# Binder edits against the YokE-like PH domain-containing protein

Target sequence: MNPILTAAKQLLHKEEKILSTLKCSLTGYTITHKVPYPGMLLATNQRLLFFSQYKNTFIAEFDYEKILSIETKRRIFDKKIIFYYEDEYITLGYITSSNVEAFIDLLQRNSKTSTGL

Starting binder: NIPVRAFRRLYRAGRRGNLTVEVKLKLILAIKAGSGKDARRMERSARDLVKDDPELKSMFDFMMADDQ

Co-folded model of the target and the binder:
Amino acid sequence: MNPILTAAKQLLHKEEKILSTLKCSLTGYTITHKVPYPGMLLATNQRLLFFSQYKNTFIAEFDYEKILSIETKRRIFDKKIIFYYEDEYITLGYITSSNVEAFIDLLQRNSKTSTGL
Amino acid sequence: NIPVRAFRRLYRAGRRGNLTVEVKLKLILAIKAGSGKDARRMERSARDLVKDDPELKSMFDFMMADDQ
């Protein structure tokens, strides 16, 4: 049972469908948040939504059309996804889901970006 | 064995009281990179570290669970 996914589904619009999900931590979204927050990233037919309930509820929404580039970086045990959104680099790390490559492909298609490296 | 060595270093840090969110996430990554008996043993040890803290246990369970 995934209570975080259940709670995140309550944030979806009536006709919004989840296309893919990724368990990860979001960093670099704001200057004041330097600790990685574990949560769920949902790629829907309408938007990219990050939802976390680790200490407090945290919600971040990203419009696909405002994603200007997507990069991946490989670390020893950790593959990171980095996307440039408006004026910020958003980093997704500590990815524990097995579908990371499929998720990146979907994100690229929906944002109409080319792969970084 | 790289995952086991990384886990051992992180486990020692956790036992000494340095169990930050980052250390916990790194422990999980090491477990998932391991295989067979090593992965199972690492997971049991990690669960022992978080057993008395409901928030840490909840985060561990969330991140360790297979996708549905």
């Amino acid at each position: 049972m995934n209570p975080i996914l259940t709670a995140a589904k309550q944030l979806l619009h009536k006709e919004e469908k989840i296309l893919s999900t990724l368990k990860c931590s979001l960093t670099g979204y704001t200057i004041t948040h330097k600790v990685p927050y574990p949560g769920m990233l949902l790629a829907t037919n309408q938007r990219l939504l990050f939802f976390s309930q680790y200490k407090n509820t945290f919600i971040a929404e990203f419009d696909y059309e405002k994603i200007l580039s997507i990069e991946t970086k490989r670390r020893i045990f950790d593959k990171k996804i980095i996307f440039y959104y408006e004026d910020e680099y958003i980093t997704l790390g500590y990815i524990t889901s097995s579908n990371v490559e499929a998720f990146i492909d979907l994100l690229q298609r929906n944002s109409k970006t080319s792969t970084g490296l | 064995n790289i995952p086991v060595r990384a886990f051992r270093r992180l486990y020692r840090a956790g036992r000494r009281g340095n169990l930050t969110v980052e250390v916990k996430l790194k422990l999980i990554l090491a477990i998932k990179a391991g295989s067979g008996k090593d992965a199972r043993r690492m997971e049991r040890s990690a669960r022992d570290l978080v057993k008395d803290d409901p928030e840490l246990k909840s985060m561990f369970d969330f991140m360790m669970a297979d996708d549905q």

All structures and binding effects are predictions from modelled interfaces, not measurements.

## Leu25→Ile + Leu29→Met + Phe62→Tyr

Predicted affinity decreases with these edits, and the mutant cannot be placed reliably. In the starting binder, which remains the working design, Leu25 and Leu29 of helix 2 both meet target Tyr94, while Phe62 of helix 4 lies among target Asn2, Ile4, Lys23, Gly39 and Met40. The edits are conservative, so side-chain shape may matter.

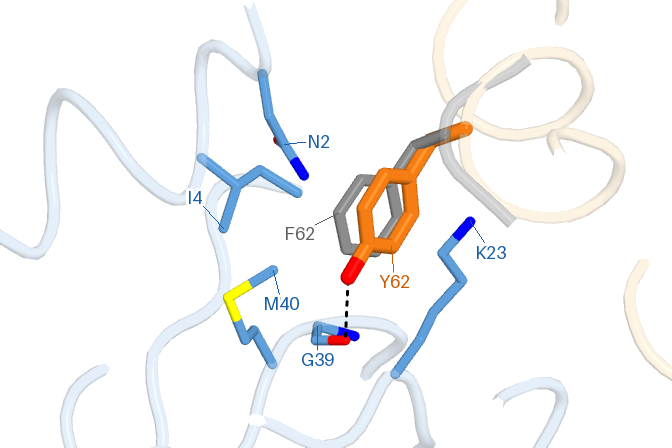
Phe62→Tyr near target Asn2, Ile4, Lys23, Gly39 and Met40, with the old side chain gray, the new one orange and target residues blue. Throughout, dashed lines are the polar contacts of just the one model drawn; only those that persist from model to model count as bonds in the text.

## Glu22→Leu + Leu29→Glu + Asp67→Asn

Modelled with the target, this mutant is seemingly a much weaker binder, with an uncertain pose. Leucine cannot make Glu22's hydrogen bond to target Tyr94, nor asparagine Asp67's salt bridge to target Lys23. Glu29 also brings negative charge to a site bordered by target Phe77, Tyr94 and the acidic Asp78.

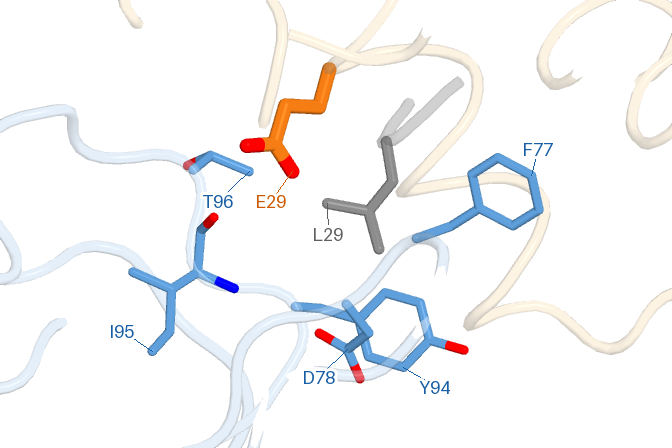
Leu29→Glu near target Phe77, Asp78 and Tyr94.

## Leu29→His + Lys32→His + Glu55→Trp

This mutant is predicted to behave as a compromised binder, and its placement is unresolved. Histidine is more polar than Leu29 and shorter than Lys32, which reaches target Thr96. Tryptophan adds bulk where Glu55 only grazes target Tyr54 and Lys55. Any of these could disturb the fit.

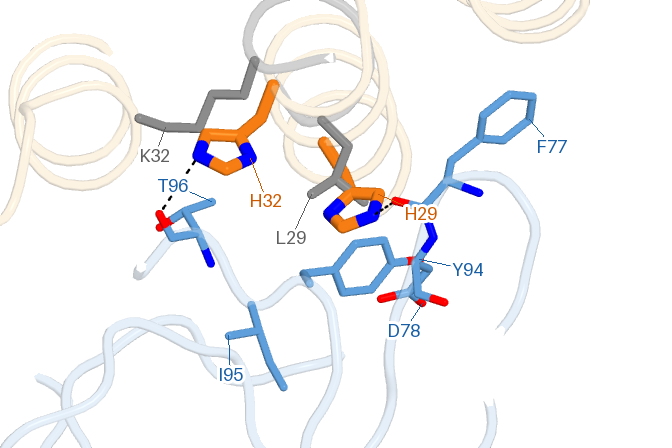
Leu29→His + Lys32→His near target Phe77, Asp78, Tyr94 and Thr96.

## Lys26→Leu + Glu55→Phe + Phe62→Gln

With these edits, the binder is expected to hold the target far less firmly. No dependable pose emerges. Losing the well-surrounded Phe62 ring is a plausible cause, although Lys26, which rests against target Tyr94, and the peripheral Glu55 change too.

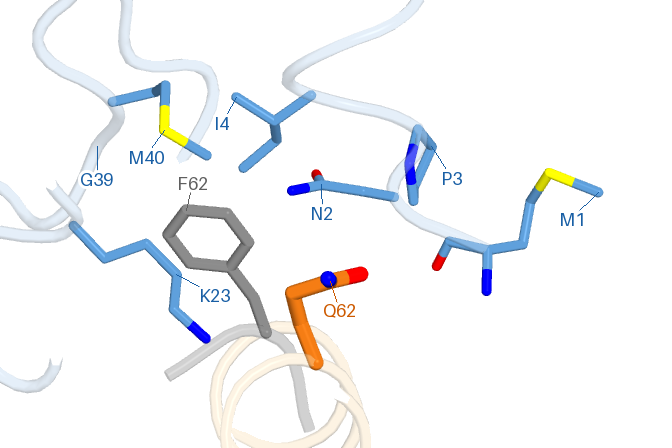
Phe62→Gln, overlaid on the working design's pose, near target Asn2, Ile4, Lys23 and Met40.

## Glu55→Asp + Phe62→Tyr + Met63→Phe

Predicted affinity increases, and this mutant becomes the working design. Tyr62 keeps the phenylalanine's contacts, including a backbone hydrogen bond with target Lys23, and adds a hydrogen bond to the target Gly39 backbone. Phe63 gives up methionine's backbone hydrogen bond with target Thr96, but still touches Pro38 and Thr96 and extends to Lys23 and Cys24.

Asp55 settles against target Tyr54 and Lys55, while binder Val21 gains target Pro38 and binder Leu56 gains Tyr54. Fuller packing along helix 4 probably helps, but no edit is isolated.

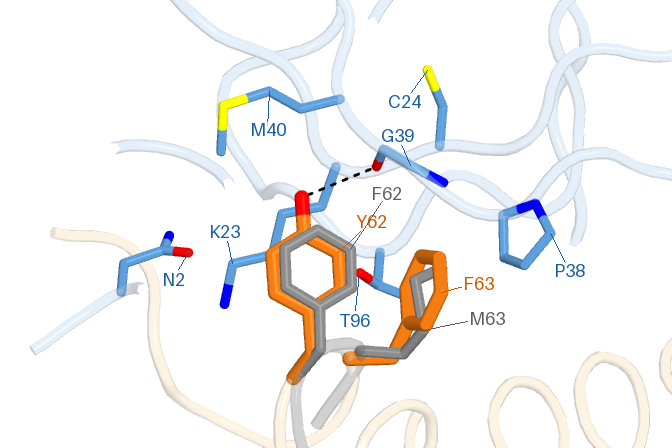
Phe62→Tyr + Met63→Phe near target Lys23, Cys24, Pro38, Gly39 and Thr96.

## Ile2→Leu + Ala6→Glu + Asp66→Pro

In the modelled complex, this mutant is seemingly a stronger binder, and all three edits are carried forward. On helix 1, Leu2 keeps isoleucine's contact with target Phe77 and adds Ile76, extending a hydrophobic patch. Glu6 meets Phe77 as alanine did. Pro66, like aspartate, only brushes target Lys23, though it may stiffen the binder's terminal loop.

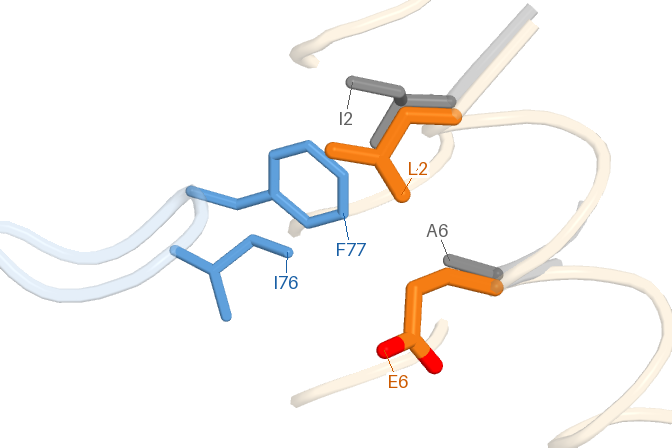
Ile2→Leu + Ala6→Glu beside target Ile76 and Phe77.

## Leu25→Val + Leu29→Phe + Phe63→Leu

This mutant is predicted to be a severely compromised binder and lacks a reliable pose. Valine shortens the side chain lying against target Pro36 and Tyr94, phenylalanine enlarges the one beside target Phe77, and position 63 loses its ring. All remain hydrophobic, suggesting that hydrophobicity alone is insufficient.

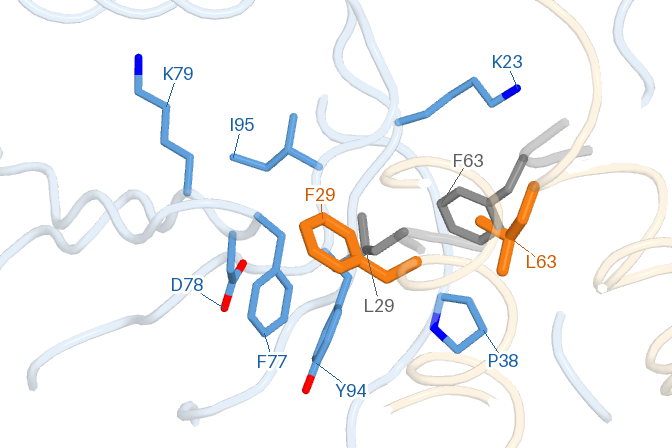
Leu29→Phe + Phe63→Leu near target Lys23, Pro38, Phe77 and Tyr94.

## Leu29→Met + Phe63→Leu + Asp67→Leu

The binder is expected to hold the target less firmly with these edits. Met29 preserves leucine's contacts, but Leu63 retains only target Lys23, losing Cys24, Pro38 and Thr96. Asp67, which in the working design touches target Ser97 and hydrogen-bonds to Ser98, gives way to a leucine resting on Lys23. Binder Glu22 also loses its hydrogen bond to target Tyr94. New contacts from binder Val21 and Glu22 to target Pro36 apparently do not compensate.

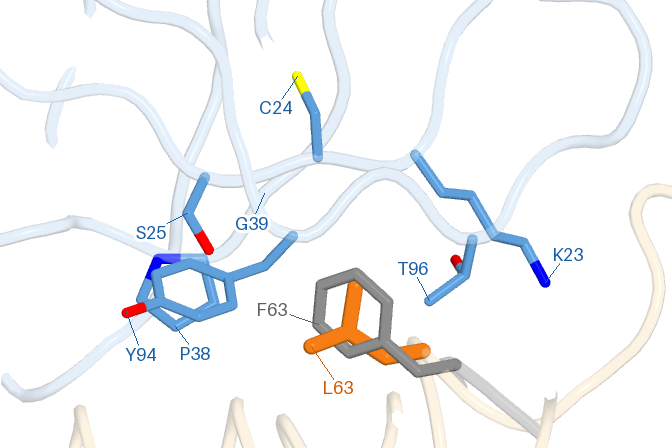
Phe63→Leu near target Lys23, Cys24, Pro38 and Thr96.

## Lys26→Gly + Met59→Arg + Ala65→Trp

Predicted affinity decreases sharply, and the pose is uncertain. Arginine introduces charge where Met59 lies against target Pro38 and Tyr54. Glycine may destabilize helix 2, and tryptophan may crowd the loop where the Ala65 backbone hydrogen-bonds with target Lys23.

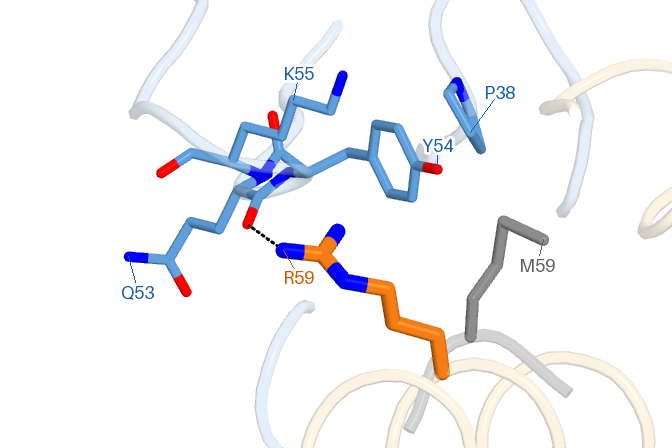
Met59→Arg near target Pro38, Tyr54 and Lys55.

## Glu6→Lys + Val21→Lys + Lys32→Arg

When modelled, this mutant is seemingly a far weaker binder, with no settled placement. Lys21 puts a long, charged side chain where valine meets target Pro38 and Tyr54, a likely mismatch. The charge reversal beside target Phe77 and the bulkier Arg32 near Thr96 may contribute.

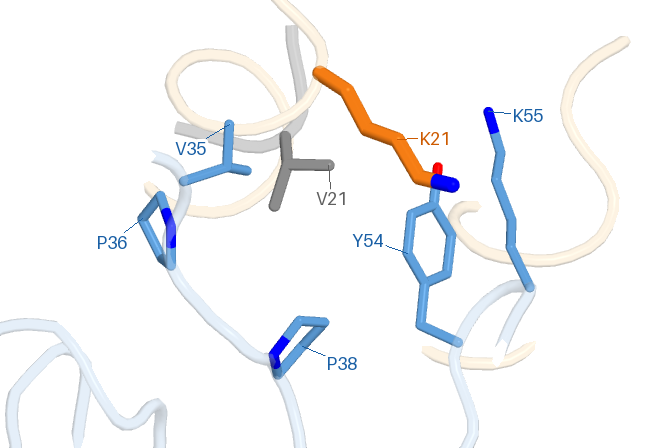
Val21→Lys, overlaid on the working design's pose, near target Val35, Pro38 and Tyr54.

## Leu29→Asn + Asp55→Phe + Tyr62→Phe

This mutant is computed to behave as a greatly compromised binder. Asn29 hydrogen-bonds to the target Phe77 backbone but loses leucine's contacts with Asp78 and Tyr94. Phe62 forfeits the hydrogen bond to target Gly39, while Phe55 has the same partners as aspartate. The new polar contact appears to be a poor trade for these losses.

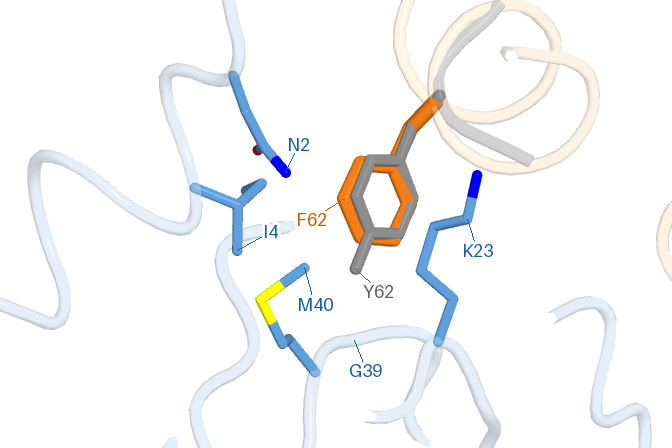
Tyr62→Phe near target Asn2, Ile4, Lys23, Gly39 and Met40.

## Met59→Pro + Phe63→Tyr + Asp67→His

With these edits, the binder is predicted to hold the target much less firmly, and its position is unresolved. Proline probably distorts helix 4 where it faces target Pro38 and Tyr54. Tyr63 must also accommodate an extra hydroxyl, and His67 may not reproduce aspartate's hydrogen bonds to target Ser98.

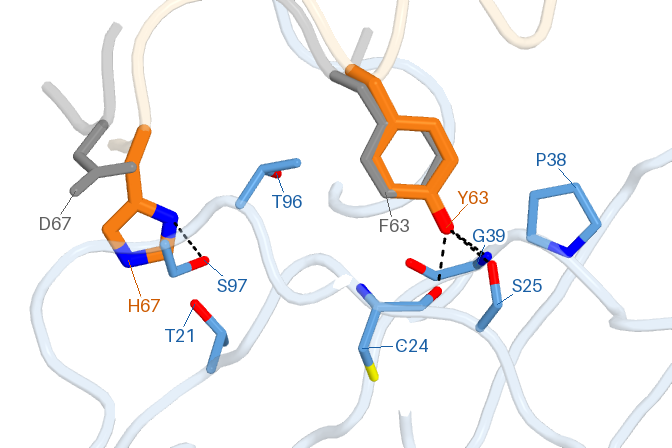
Phe63→Tyr + Asp67→His near target Cys24, Pro38, Thr96 and Ser97.

## Leu56→Gln

Predicted affinity increases with this single edit, which joins the working design. On helix 4, Leu56 rests against target Tyr54, whereas glutamine only skims it. The contacts do not explain the gain, although a polar side chain may suit the edge of the interface.

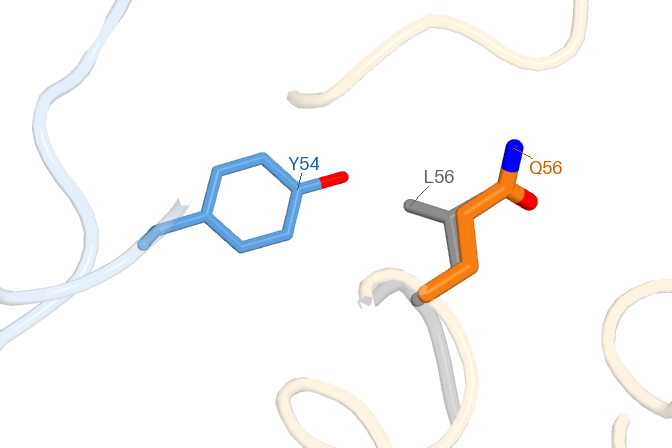
Leu56→Gln beside target Tyr54.

## Arg16→Ser

Modelled with the target, this mutant is seemingly no different as a binder, and the working design keeps Arg16. Neither side chain makes a persistent target contact from this helix 1 position, consistent with the neutral result.

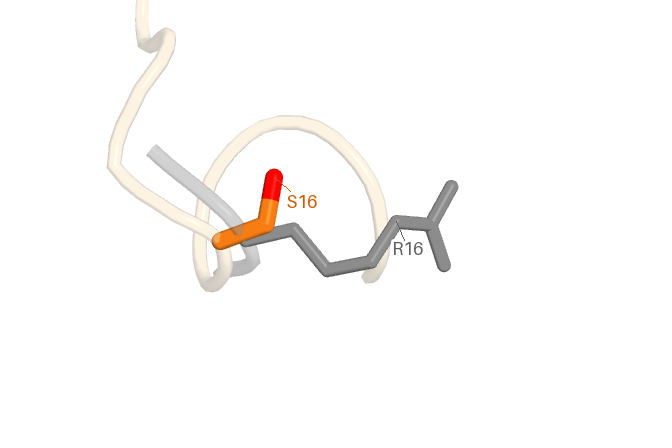
Arg16→Ser, with no target residue close enough to draw.

## Leu2→Tyr + Ala33→His + Phe63→Trp

This mutant is predicted to behave as a much poorer binder. Each larger side chain keeps its predecessor's target partners: Ile76 and Phe77 for Tyr2, Phe77 for His33, and Lys23, Cys24, Pro38 and Thr96 for Trp63. Binder Asp55 loses target Tyr54, while binder Glu22 gains Pro36. These shifts hardly explain so large a drop; crowding is one possibility.

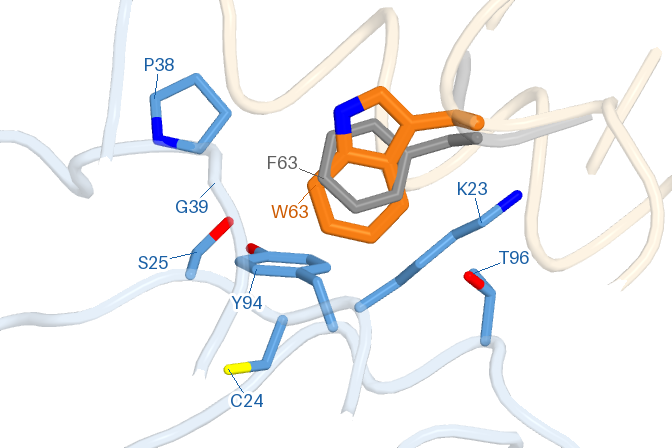
Phe63→Trp near target Lys23, Cys24, Pro38 and Thr96.

## Ala30→Asn + Tyr62→Arg + Asp67→Glu

The binder is expected to hold the target far less firmly, and no trustworthy pose is found. Arginine replaces the Tyr62 ring with a positive charge next to target Lys23, Ile4 and Met40, plausibly the main cost. Glu67 lengthens the side chain bonded to target Ser98, and Asn30 replaces a helix-favoring alanine at the fringe of target Phe77.

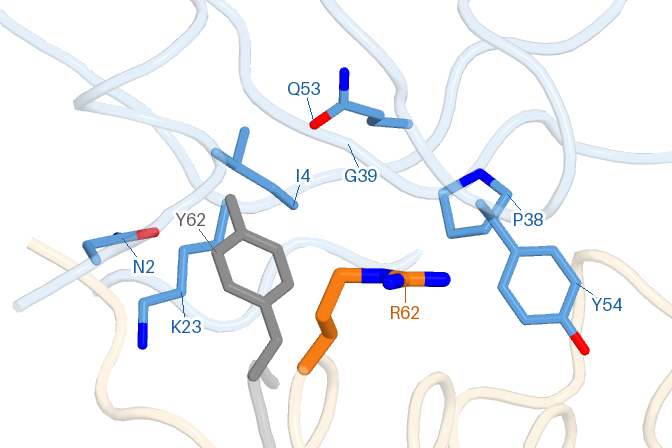
Tyr62→Arg, overlaid on the working design's pose, near target Asn2, Ile4, Lys23 and Gly39.

## Lys26→His + Asp55→Met + Tyr62→Phe

Predicted affinity decreases relative to the working design. His26 still meets target Tyr94, and Met55 touches target Lys55 as well as Tyr54. However, Phe62 again lacks the hydrogen bond to target Gly39, and binder Glu22 exchanges its bond to Tyr94 for contact with Pro36. The lost hydrogen bonds probably outweigh the added packing.

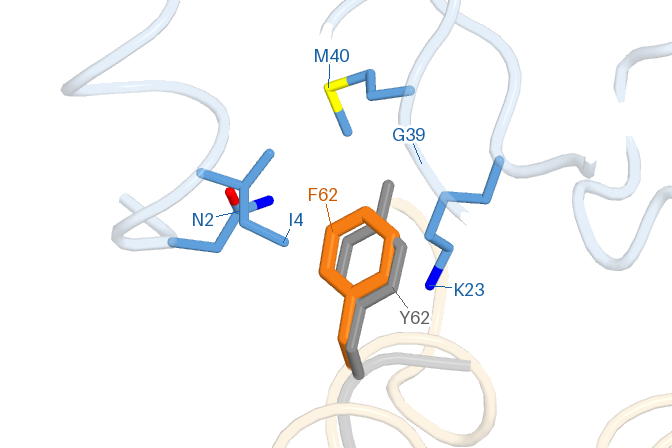
Tyr62→Phe near target Asn2, Ile4, Lys23, Gly39 and Met40.

## Asp55→Ile + Met59→Val + Phe63→Thr

In the model, this mutant is seemingly a much weaker binder. Val59 retains target Pro38 and Tyr54, but Ile55 only grazes Tyr54. Thr63 loses target Cys24 and Pro38 and scarcely reaches Lys23 and Thr96, despite which binder Val21 and Glu22 gain contact with target Pro36. The phenylalanine's site is probably underfilled, and three β-branched residues may weaken helix 4.

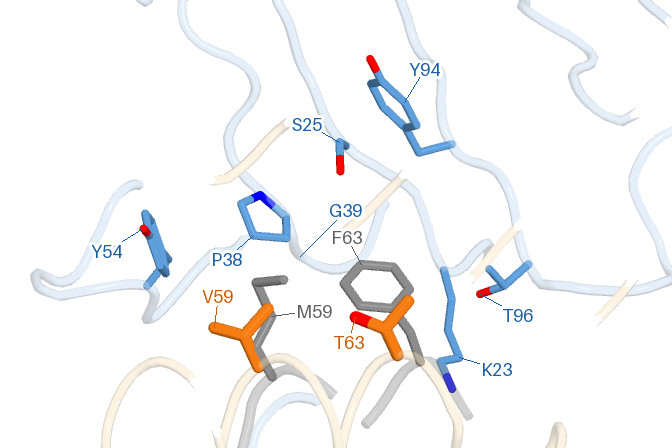
Phe63→Thr + Met59→Val near target Lys23, Pro38, Tyr54 and Thr96.

## Leu2→Trp + Phe63→Ser + Ala65→Glu

This mutant is predicted to be a severely compromised binder, with an undetermined pose. Serine is probably too small to span target Lys23, Cys24, Pro38 and Thr96 as Phe63 does. Trp2 adds bulk beside target Ile76 and Phe77, and Glu65 adds charge to the loop by Lys23.

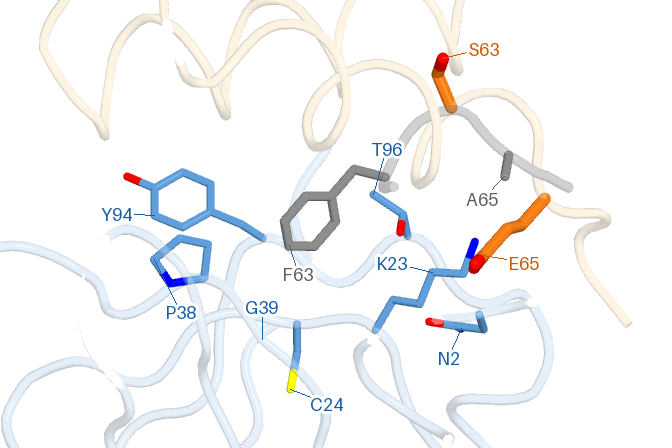
Phe63→Ser + Ala65→Glu, overlaid on the working design's pose, near target Lys23, Cys24, Pro38 and Thr96.

## Final design

The best design combines Ile2→Leu + Ala6→Glu + Glu55→Asp + Leu56→Gln + Phe62→Tyr + Met63→Phe + Asp66→Pro. It is predicted to bind far better than the starting binder, with a confidently modelled interface.

Final sequence: NLPVREFRRLYRAGRRGNLTVEVKLKLILAIKAGSGKDARRMERSARDLVKDDPDQKSMFDYFMAPDQ

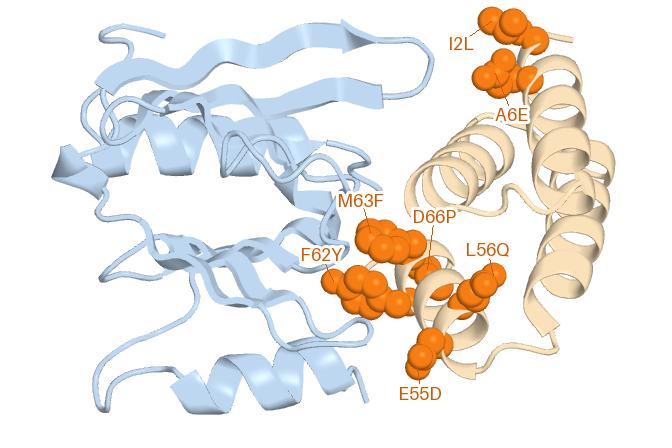
The final complex, with the target pale blue, the binder pale orange and side chains that differ from the start as orange spheres.

## What the target wants

The predictions favor two aromatic residues on binder helix 4: Tyr62, hydrogen-bonded to the target Gly39 backbone, and Phe63, spanning target Lys23, Cys24, Pro38 and Thr96. Nearby, they favor hydrophobic Val21 and Met59 against target Pro38 and Tyr54, with polar Asp55 and Gln56 at the edge.

A second patch takes aliphatic side chains: binder Leu2 against target Ile76 and Phe77, Leu25 against Pro36 and Tyr94, and Leu29 between Phe77 and Tyr94. The best model also keeps hydrogen bonds from binder Glu22 to target Tyr94, Asp67 to Ser98, and the Ala65 backbone to Lys23.

The predictions disfavor replacing Leu29, Tyr62 or Phe63, placing charge at binder positions 21 or 59, adding bulk around target Phe77, and putting proline or glycine within the contacting helices. Only Leu56→Gln and Arg16→Ser are tested alone, so the other preferences are inferences from combined edits.